Biochemist: The target is the YjbR protein from Actinomycetes: MSSPADVPPEILDRLRPIVGQLPETYEEPAWIGVRWRIRARTVAHVYTPDVQRFPVYAQHVIDDAEPIVMTFRVPVEDLLGLTVAGFPYFRAPWGDNVAAAVLGAHTDWTEIVELLTDSYRELAPKFLAARLAPPGPAAGQPHHVSRRTPGVID

The starting design is an 89-residue minibinder: NDDDDGGGDSEEENREVDIALKGLNLALRLFQRRFAKHGSVDIEKLENAIQMFLDAAEKYKKNKKFLAEPRDTRKAFASFWSKVMRAQQ

Co-folded model of the target and the binder:
Amino acid sequence: MSSPADVPPEILDRLRPIVGQLPETYEEPAWIGVRWRIRARTVAHVYTPDVQRFPVYAQHVIDDAEPIVMTFRVPVEDLLGLTVAGFPYFRAPWGDNVAAAVLGAHTDWTEIVELLTDSYRELAPKFLAARLAPPGPAAGQPHHVSRRTPGVID
Amino acid sequence: NDDDDGGGDSEEENREVDIALKGLNLALRLFQRRFAKHGSVDIEKLENAIQMFLDAAEKYKKNKKFLAEPRDTRKAFASFWSKVMRAQQ
């Protein structure tokens, strides 16, 4: 019974424009839930885990018997940041470079766009990743420095 | 007196530094977004992140990659901490 029907339609409606429009990604049913892939690599996988069978989700789920979880590949440095920041993010139990997010009404979808776009940049061939908009001026190449300070927070 | 000869920077240590700096800067960005959106942040998690940065700063105090960080992560955490603390007054 692994079908998209296990994921609420409103969650899929939010995810499809984000991940499904990335170059050469495709959506397919997984053993549970829905996943998006580029070549043979999974960019994101959304599903409703069995919390009773996998206690790791109970540690990160707040009063939700049927949590919606999305796992996604990240650079190893991003995994540290996500786990340090905490909810809704945690380390997925099956991989060294896999993060998880609990999705729901709390979800900051702009943040999800940023994270999934960065995940795609890590997984996709460089020529496809180059077709995305640049990540912004702060990323380690600021050095056309008219000053030596890249943009900082407000 | 020669504690800054730069010796000992290995590829493995440089990777550890990169992970720490990029990871903690991402965490800071997430805390800042939460604060901007909700007016609050989980103080205990923020304190933990700051302590992890201070631990990294002590561990990698002689590492050239750590010392060349183009953004001063220490100042960014300190500034954000002050902002959070003032908002709780």

How does it sit?

Structural biologist: All structures and binding effects here are computed, not measured. The binder's first helix lies along the target's helical stretch from Val76 to Ala85, while binder Arg33 forms salt bridges with target Glu111 and Glu114. From the second helix, Lys45 and Met52 touch target Gly86 and Val84, respectively.

Biochemist: Binder Gln32 and Lys83 make no lasting target contact. Does Gln32Leu/Lys83Asn strengthen binding?

Structural biologist: No, predicted binding weakens greatly. Neither new residue engages the target, but the pose shifts, and binder Leu30 loses target Leu82 while Lys45 loses Gly86. The effect is presumably indirect.

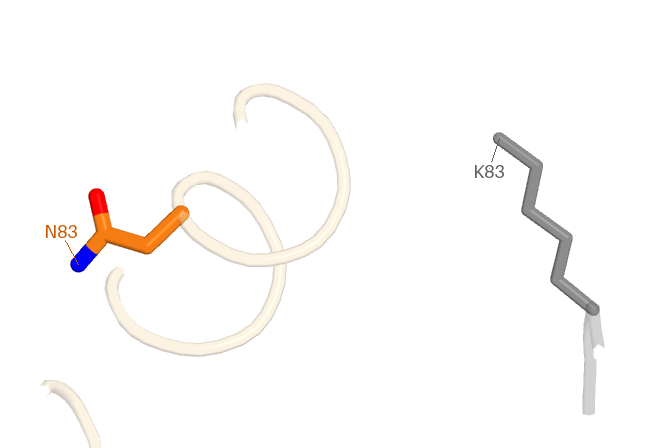
Lys83Asn, with no target residue close enough to draw; close-ups show old side chains gray, new ones orange and target residues blue. Each close-up shows one of several predicted models, with close polar atoms joined by dashes; only those that persist from model to model count as bonds in the text.

Biochemist: Binder Leu26 rests on target Asp78 and Gly81, and Met52 on Val84. Is Leu26Met/Met52Phe a gain or a loss?

Structural biologist: A large predicted loss, leaving no reliable pose. Both replacements stay hydrophobic, so shape may matter, though either could be responsible.

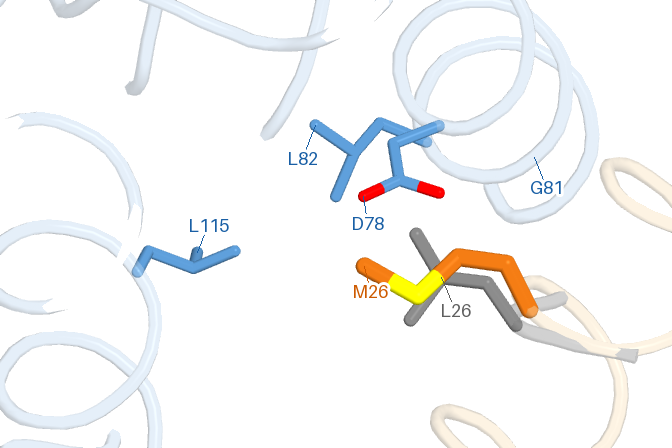
Leu26Met beside target Asp78, Gly81, Leu82 and Leu115.

Biochemist: Binder Lys37 grazes target His106 and Asp108; Glu16, Phe77 and Phe80 have no steady contact. Tell me whether Glu16Leu/Lys37Leu/Phe77Tyr/Phe80Leu affects binding.

Structural biologist: It doesn't appear to in the predictions, so the starting design stays. Leu37 still brushes target Asp108, and binder Arg29 gains a salt bridge to Glu114.

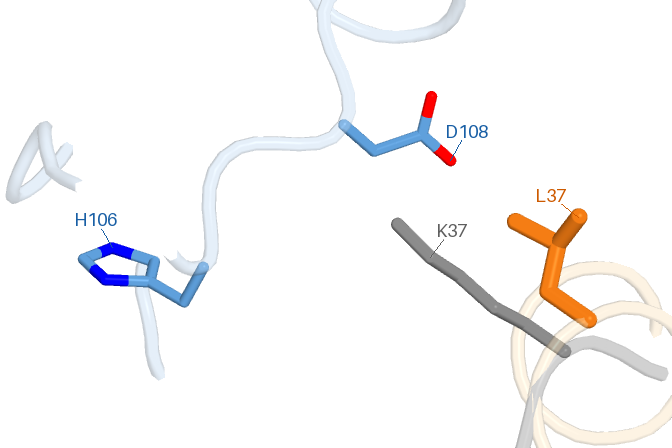
Lys37Leu near target His106 and Asp108.

Biochemist: Binder Lys22 lies against target Glu77, Leu30 against Leu82, Ala85 and Glu111, and Met52 against Val84; Leu24 makes no regular contact. Explain whether Lys22Ala/Leu24Phe/Leu30Val/Met52Ile gains or loses affinity.

Structural biologist: It loses much predicted affinity, and its placement becomes uncertain. Three contacting side chains shorten together, which may leave gaps.

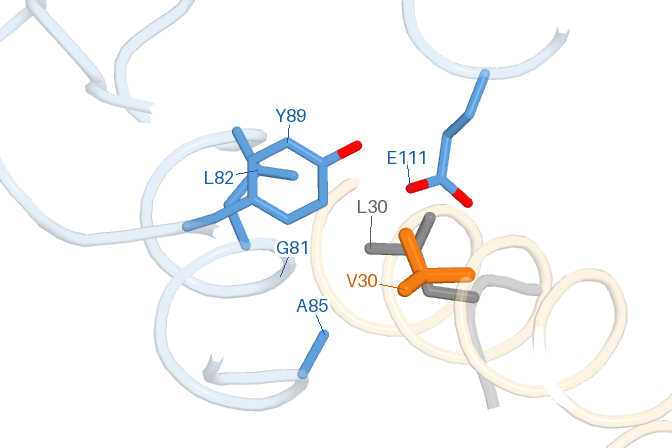
Leu30Val among target Gly81, Leu82, Ala85, Tyr89 and Glu111.

Biochemist: Binder Leu26 covers target Asp78 and Gly81, while Arg34 skims Phe87, Pro88 and Tyr89. Does Leu26Ile/Arg34Leu bind more strongly?

Structural biologist: No, modelled binding is far weaker, without a dependable pose. Isoleucine branches nearer the backbone and may fit poorly; losing a positive charge near acidic target residues could also hurt.

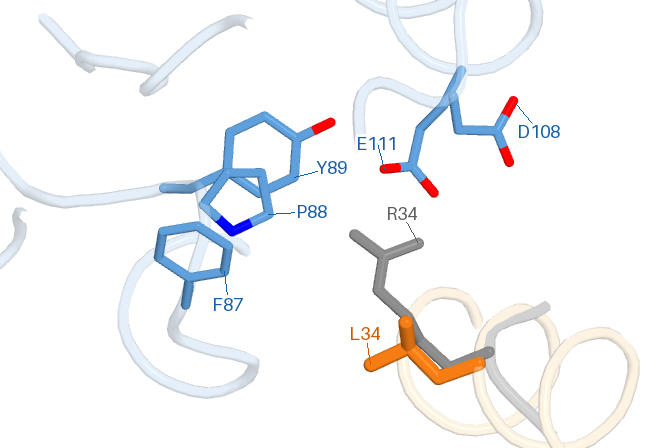
Arg34Leu on the earlier pose, near target Phe87, Pro88, Tyr89, Asp108 and Glu111.

Biochemist: Binder Asp18 sits near the like-charged target Glu77, and Ile19 touches Val76 and Glu77. Is Asp18Asn/Ile19Met a gain or a loss?

Structural biologist: A loss, by prediction. The charge repulsion disappears and Met19 keeps both partners, so the contacts don't explain it.

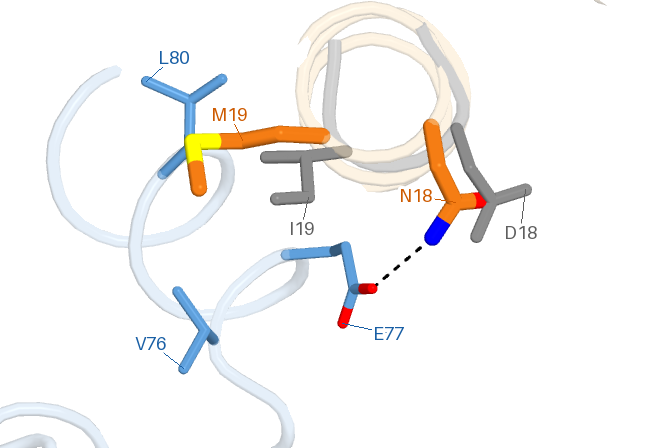
Asp18Asn/Ile19Met beside target Val76, Glu77 and Leu80.

Biochemist: Binder Leu30 nestles against target Leu82, Ala85 and Glu111; Arg71 has no stable contact. Tell me whether Leu30Asp/Arg71Glu affects binding.

Structural biologist: It seems to: computed binding weakens sharply, and no trustworthy pose emerges. Aspartate would put a negative charge against nonpolar side chains and beside target Glu111, a plausible cause, though not isolated.

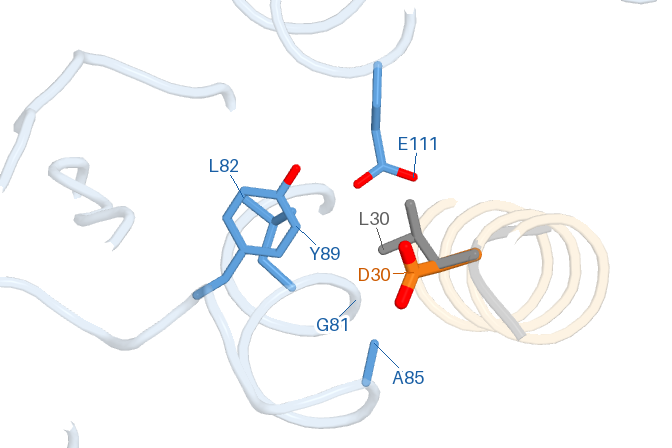
Leu30Asp on the earlier pose, among target Leu82, Ala85, Tyr89 and Glu111.

Biochemist: Binder Ala20 just reaches target Leu80, and Lys83 stays clear. Explain whether Ala20Ile/Lys83Tyr gains or loses affinity.

Structural biologist: It gains predicted affinity and becomes the best design so far. The pose shifts, yet Ile20 only brushes Leu80 and Tyr83 finds no steady partner, so the contacts offer little explanation.

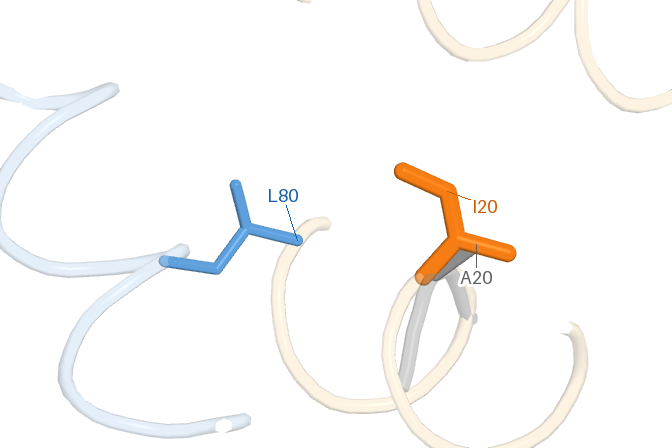
Ala20Ile near target Leu80.

Biochemist: Binder Ile20 now grazes target Leu80, and Gly23 lightly meets Glu77, Leu80 and Gly81. Does Ile20Ala/Gly23Ala strengthen binding?

Structural biologist: No, predicted binding drops steeply and the pose is uncertain. The mutant removes bulk at one position and adds it a helical turn away; this comparison cannot separate the two.

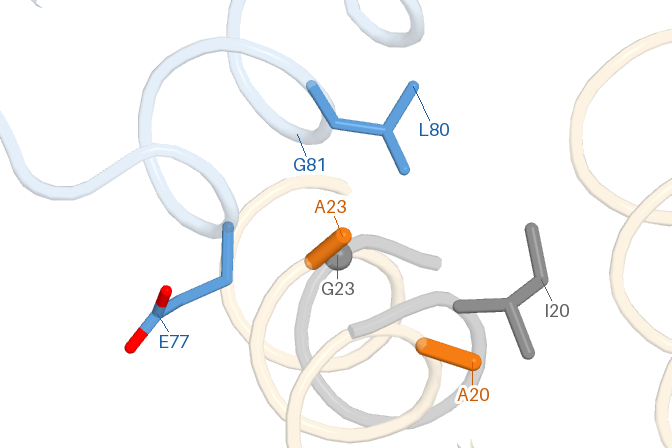
Ile20Ala/Gly23Ala facing target Glu77, Leu80 and Gly81.

Biochemist: Binder Ala27 sits against target Gly81 and Val84; Trp81 of the binder lacks steady contact. Is Ala27Val/Trp81Glu a gain or a loss?

Structural biologist: A heavy computed loss, with no convincing pose. Valine may be too bulky so near the target's backbone, or losing tryptophan may disturb the binder's fold.

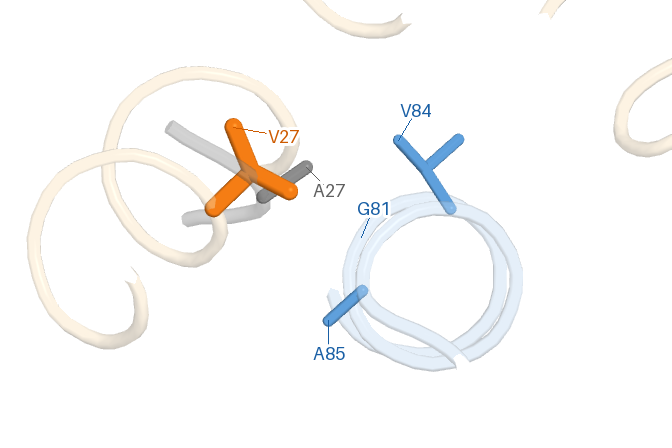
Ala27Val opposite target Gly81, Val84 and Ala85.

Biochemist: Binder Gly23 skims target Glu77, Leu80 and Gly81, while Glu47 has no lasting partner. Tell me whether Gly23Ala/Glu47Arg affects binding.

Structural biologist: It seems to: predicted binding improves, making this the best design so far. The pose shifts and Ala23 settles against target Leu80, while Arg47 makes no steady contact. The added methyl may fill a gap and stabilize the helix, though Arg47 could contribute indirectly.

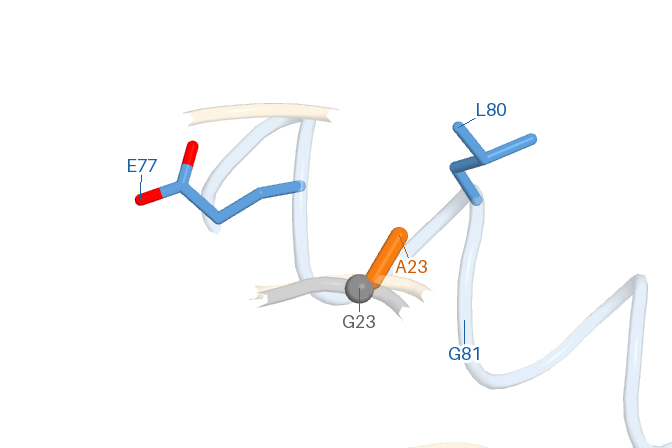
Gly23Ala facing target Glu77, Leu80 and Gly81.

Biochemist: Binder Ile20 still just reaches target Leu80, and Asn25 has no regular contact. Explain whether Ile20Ala/Asn25Glu gains or loses affinity.

Structural biologist: It loses a great deal of modelled affinity. Neither new residue holds a target contact, although binder Arg29 gains a salt bridge to Glu114. Both mutants restoring Ala20 fare badly, suggesting isoleucine matters more than its light touch implies.

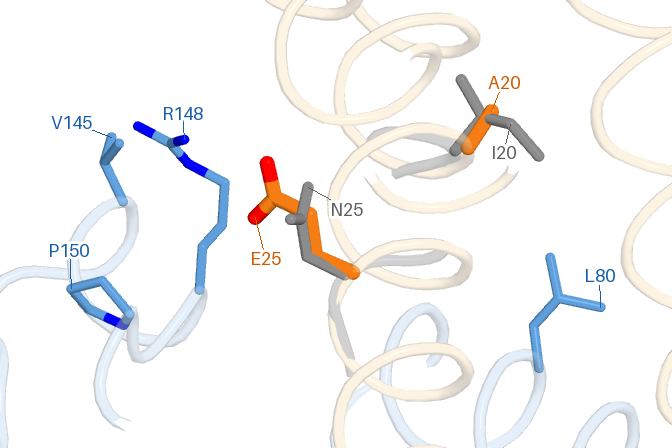
Ile20Ala/Asn25Glu with target Leu80, Val145, Arg148 and Pro150.

Biochemist: Binder Lys22 meets target Glu77, and Leu30 lies by Ala85 and Glu111; Asn25 and Glu69 lack steady partners. Does Lys22Arg/Asn25Tyr/Leu30Val/Glu69Asp strengthen binding?

Structural biologist: No, it is predicted to bind far more weakly, with no reliable placement. Valine may again be too short at position 30, but three other replacements accompany it.

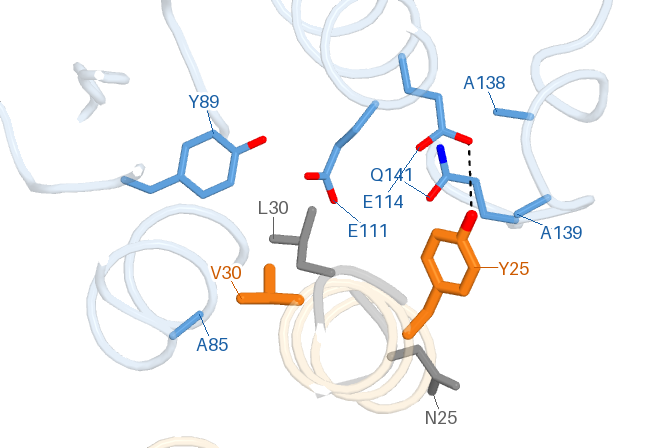
Asn25Tyr/Leu30Val with target Ala85, Tyr89, Glu111, Glu114 and Ala139.

Biochemist: Neither binder Asn25 nor Lys75 holds a target contact. Is Asn25Glu/Lys75Met a gain or a loss?

Structural biologist: A wash in the predictions, so it isn't kept. The pose shifts, but neither new residue engages the target. Glu25 seems tolerated, which points toward Ile20Ala as the trouble in their earlier pairing.

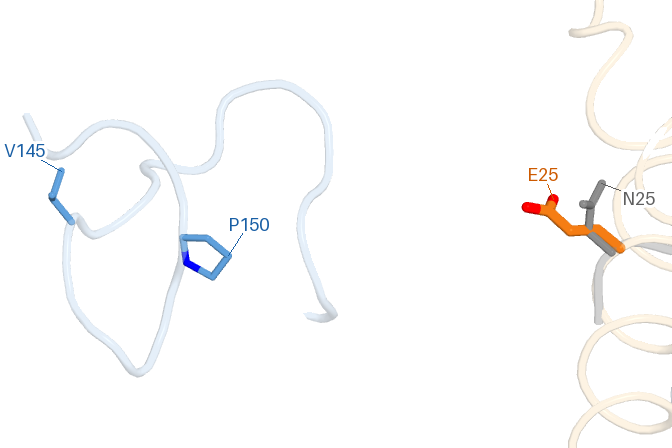
Asn25Glu near target Val145 and Pro150.

Biochemist: Binder Lys37 brushes target Thr107 and Asp108, and Met52 now rests on Leu80 and Val84. Tell me whether Lys37Tyr/Met52Trp affects binding.

Structural biologist: It seems to: predicted binding weakens greatly, and the pose is uncertain. Position 37 accepted leucine earlier, whereas every mutant replacing Met52 fares badly. That hints that flexible methionine fits best, though it never changes alone.

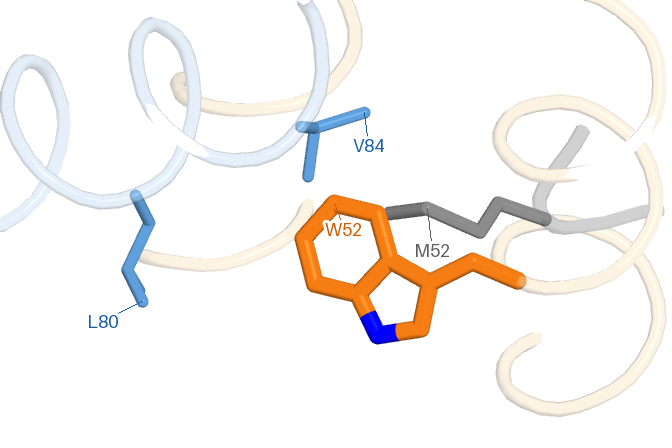
Met52Trp beside target Leu80 and Val84.

Biochemist: Binder Tyr83 now leans on target Ile153; Asn25, Pro70 and Lys75 have no steady contact. Explain whether Asn25Glu/Pro70Tyr/Lys75Met/Tyr83Glu gains or loses affinity.

Structural biologist: It gains predicted affinity and is kept. None of the new residues holds a target contact, but the pose shifts and binder Ala23 adds target Glu77. Since Asn25Glu/Lys75Met was neutral, Pro70Tyr, Tyr83Glu or both probably help indirectly.

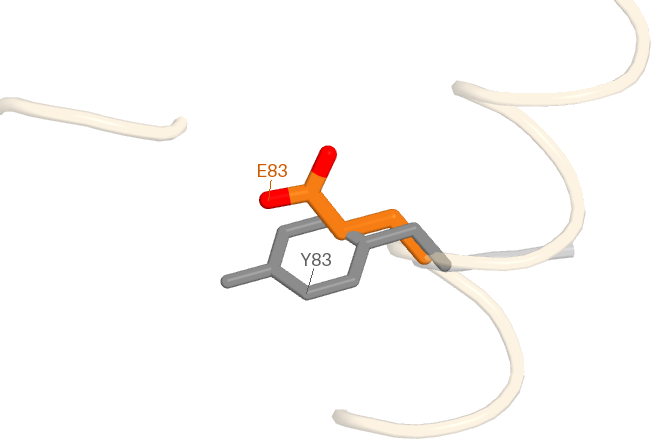
Tyr83Glu, with no target residue close enough to draw.

Biochemist: Which design is best overall?

Structural biologist: That last mutant, with a confidently modelled interface and far better predicted binding than the start. It carries Ala20Ile/Gly23Ala/Asn25Glu/Glu47Arg/Pro70Tyr/Lys75Met/Lys83Glu: NDDDDGGGDSEEENREVDIILKALELALRLFQRRFAKHGSVDIEKLRNAIQMFLDAAEKYKKNKKFLAEYRDTRMAFASFWSEVMRAQQ

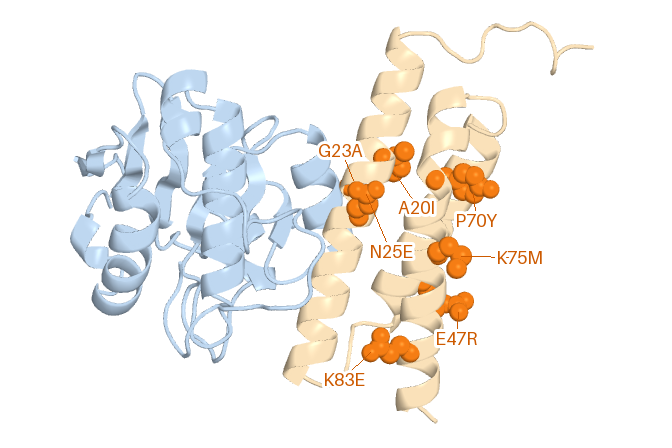
The final complex, with the target pale blue, the binder pale orange and side chains differing from the start as orange spheres.

Biochemist: What does this target want from a binder?

Structural biologist: The predictions favor a closely fitted, largely nonpolar helix face. Small alanines at binder positions 23 and 27 sit against target Glu77, Leu80, Gly81 and Val84. Around them, Ile19 covers target Val76, Leu26 spans Asp78 to Leu82, Leu30 meets Leu82, Ala85 and Tyr89, and Phe31 touches Ala85. Binder Met52 adds packing on Leu80 and Val84, with Lys45 against Gly86, and isoleucine appears preferable to alanine at position 20.

Positive side chains suit the acidic edges. Binder Lys22 lies against target Glu77, Arg33 pairs with Glu111 and Glu114, Arg34 with Glu111, and Lys37 with Asp108, although Lys37 seemed dispensable earlier.

The predictions discourage shortening or charging Leu30, reshaping Leu26, enlarging Ala27, replacing Met52 and returning Ile20 to alanine. Each of those replacements comes with others, so the individual cautions remain inferences.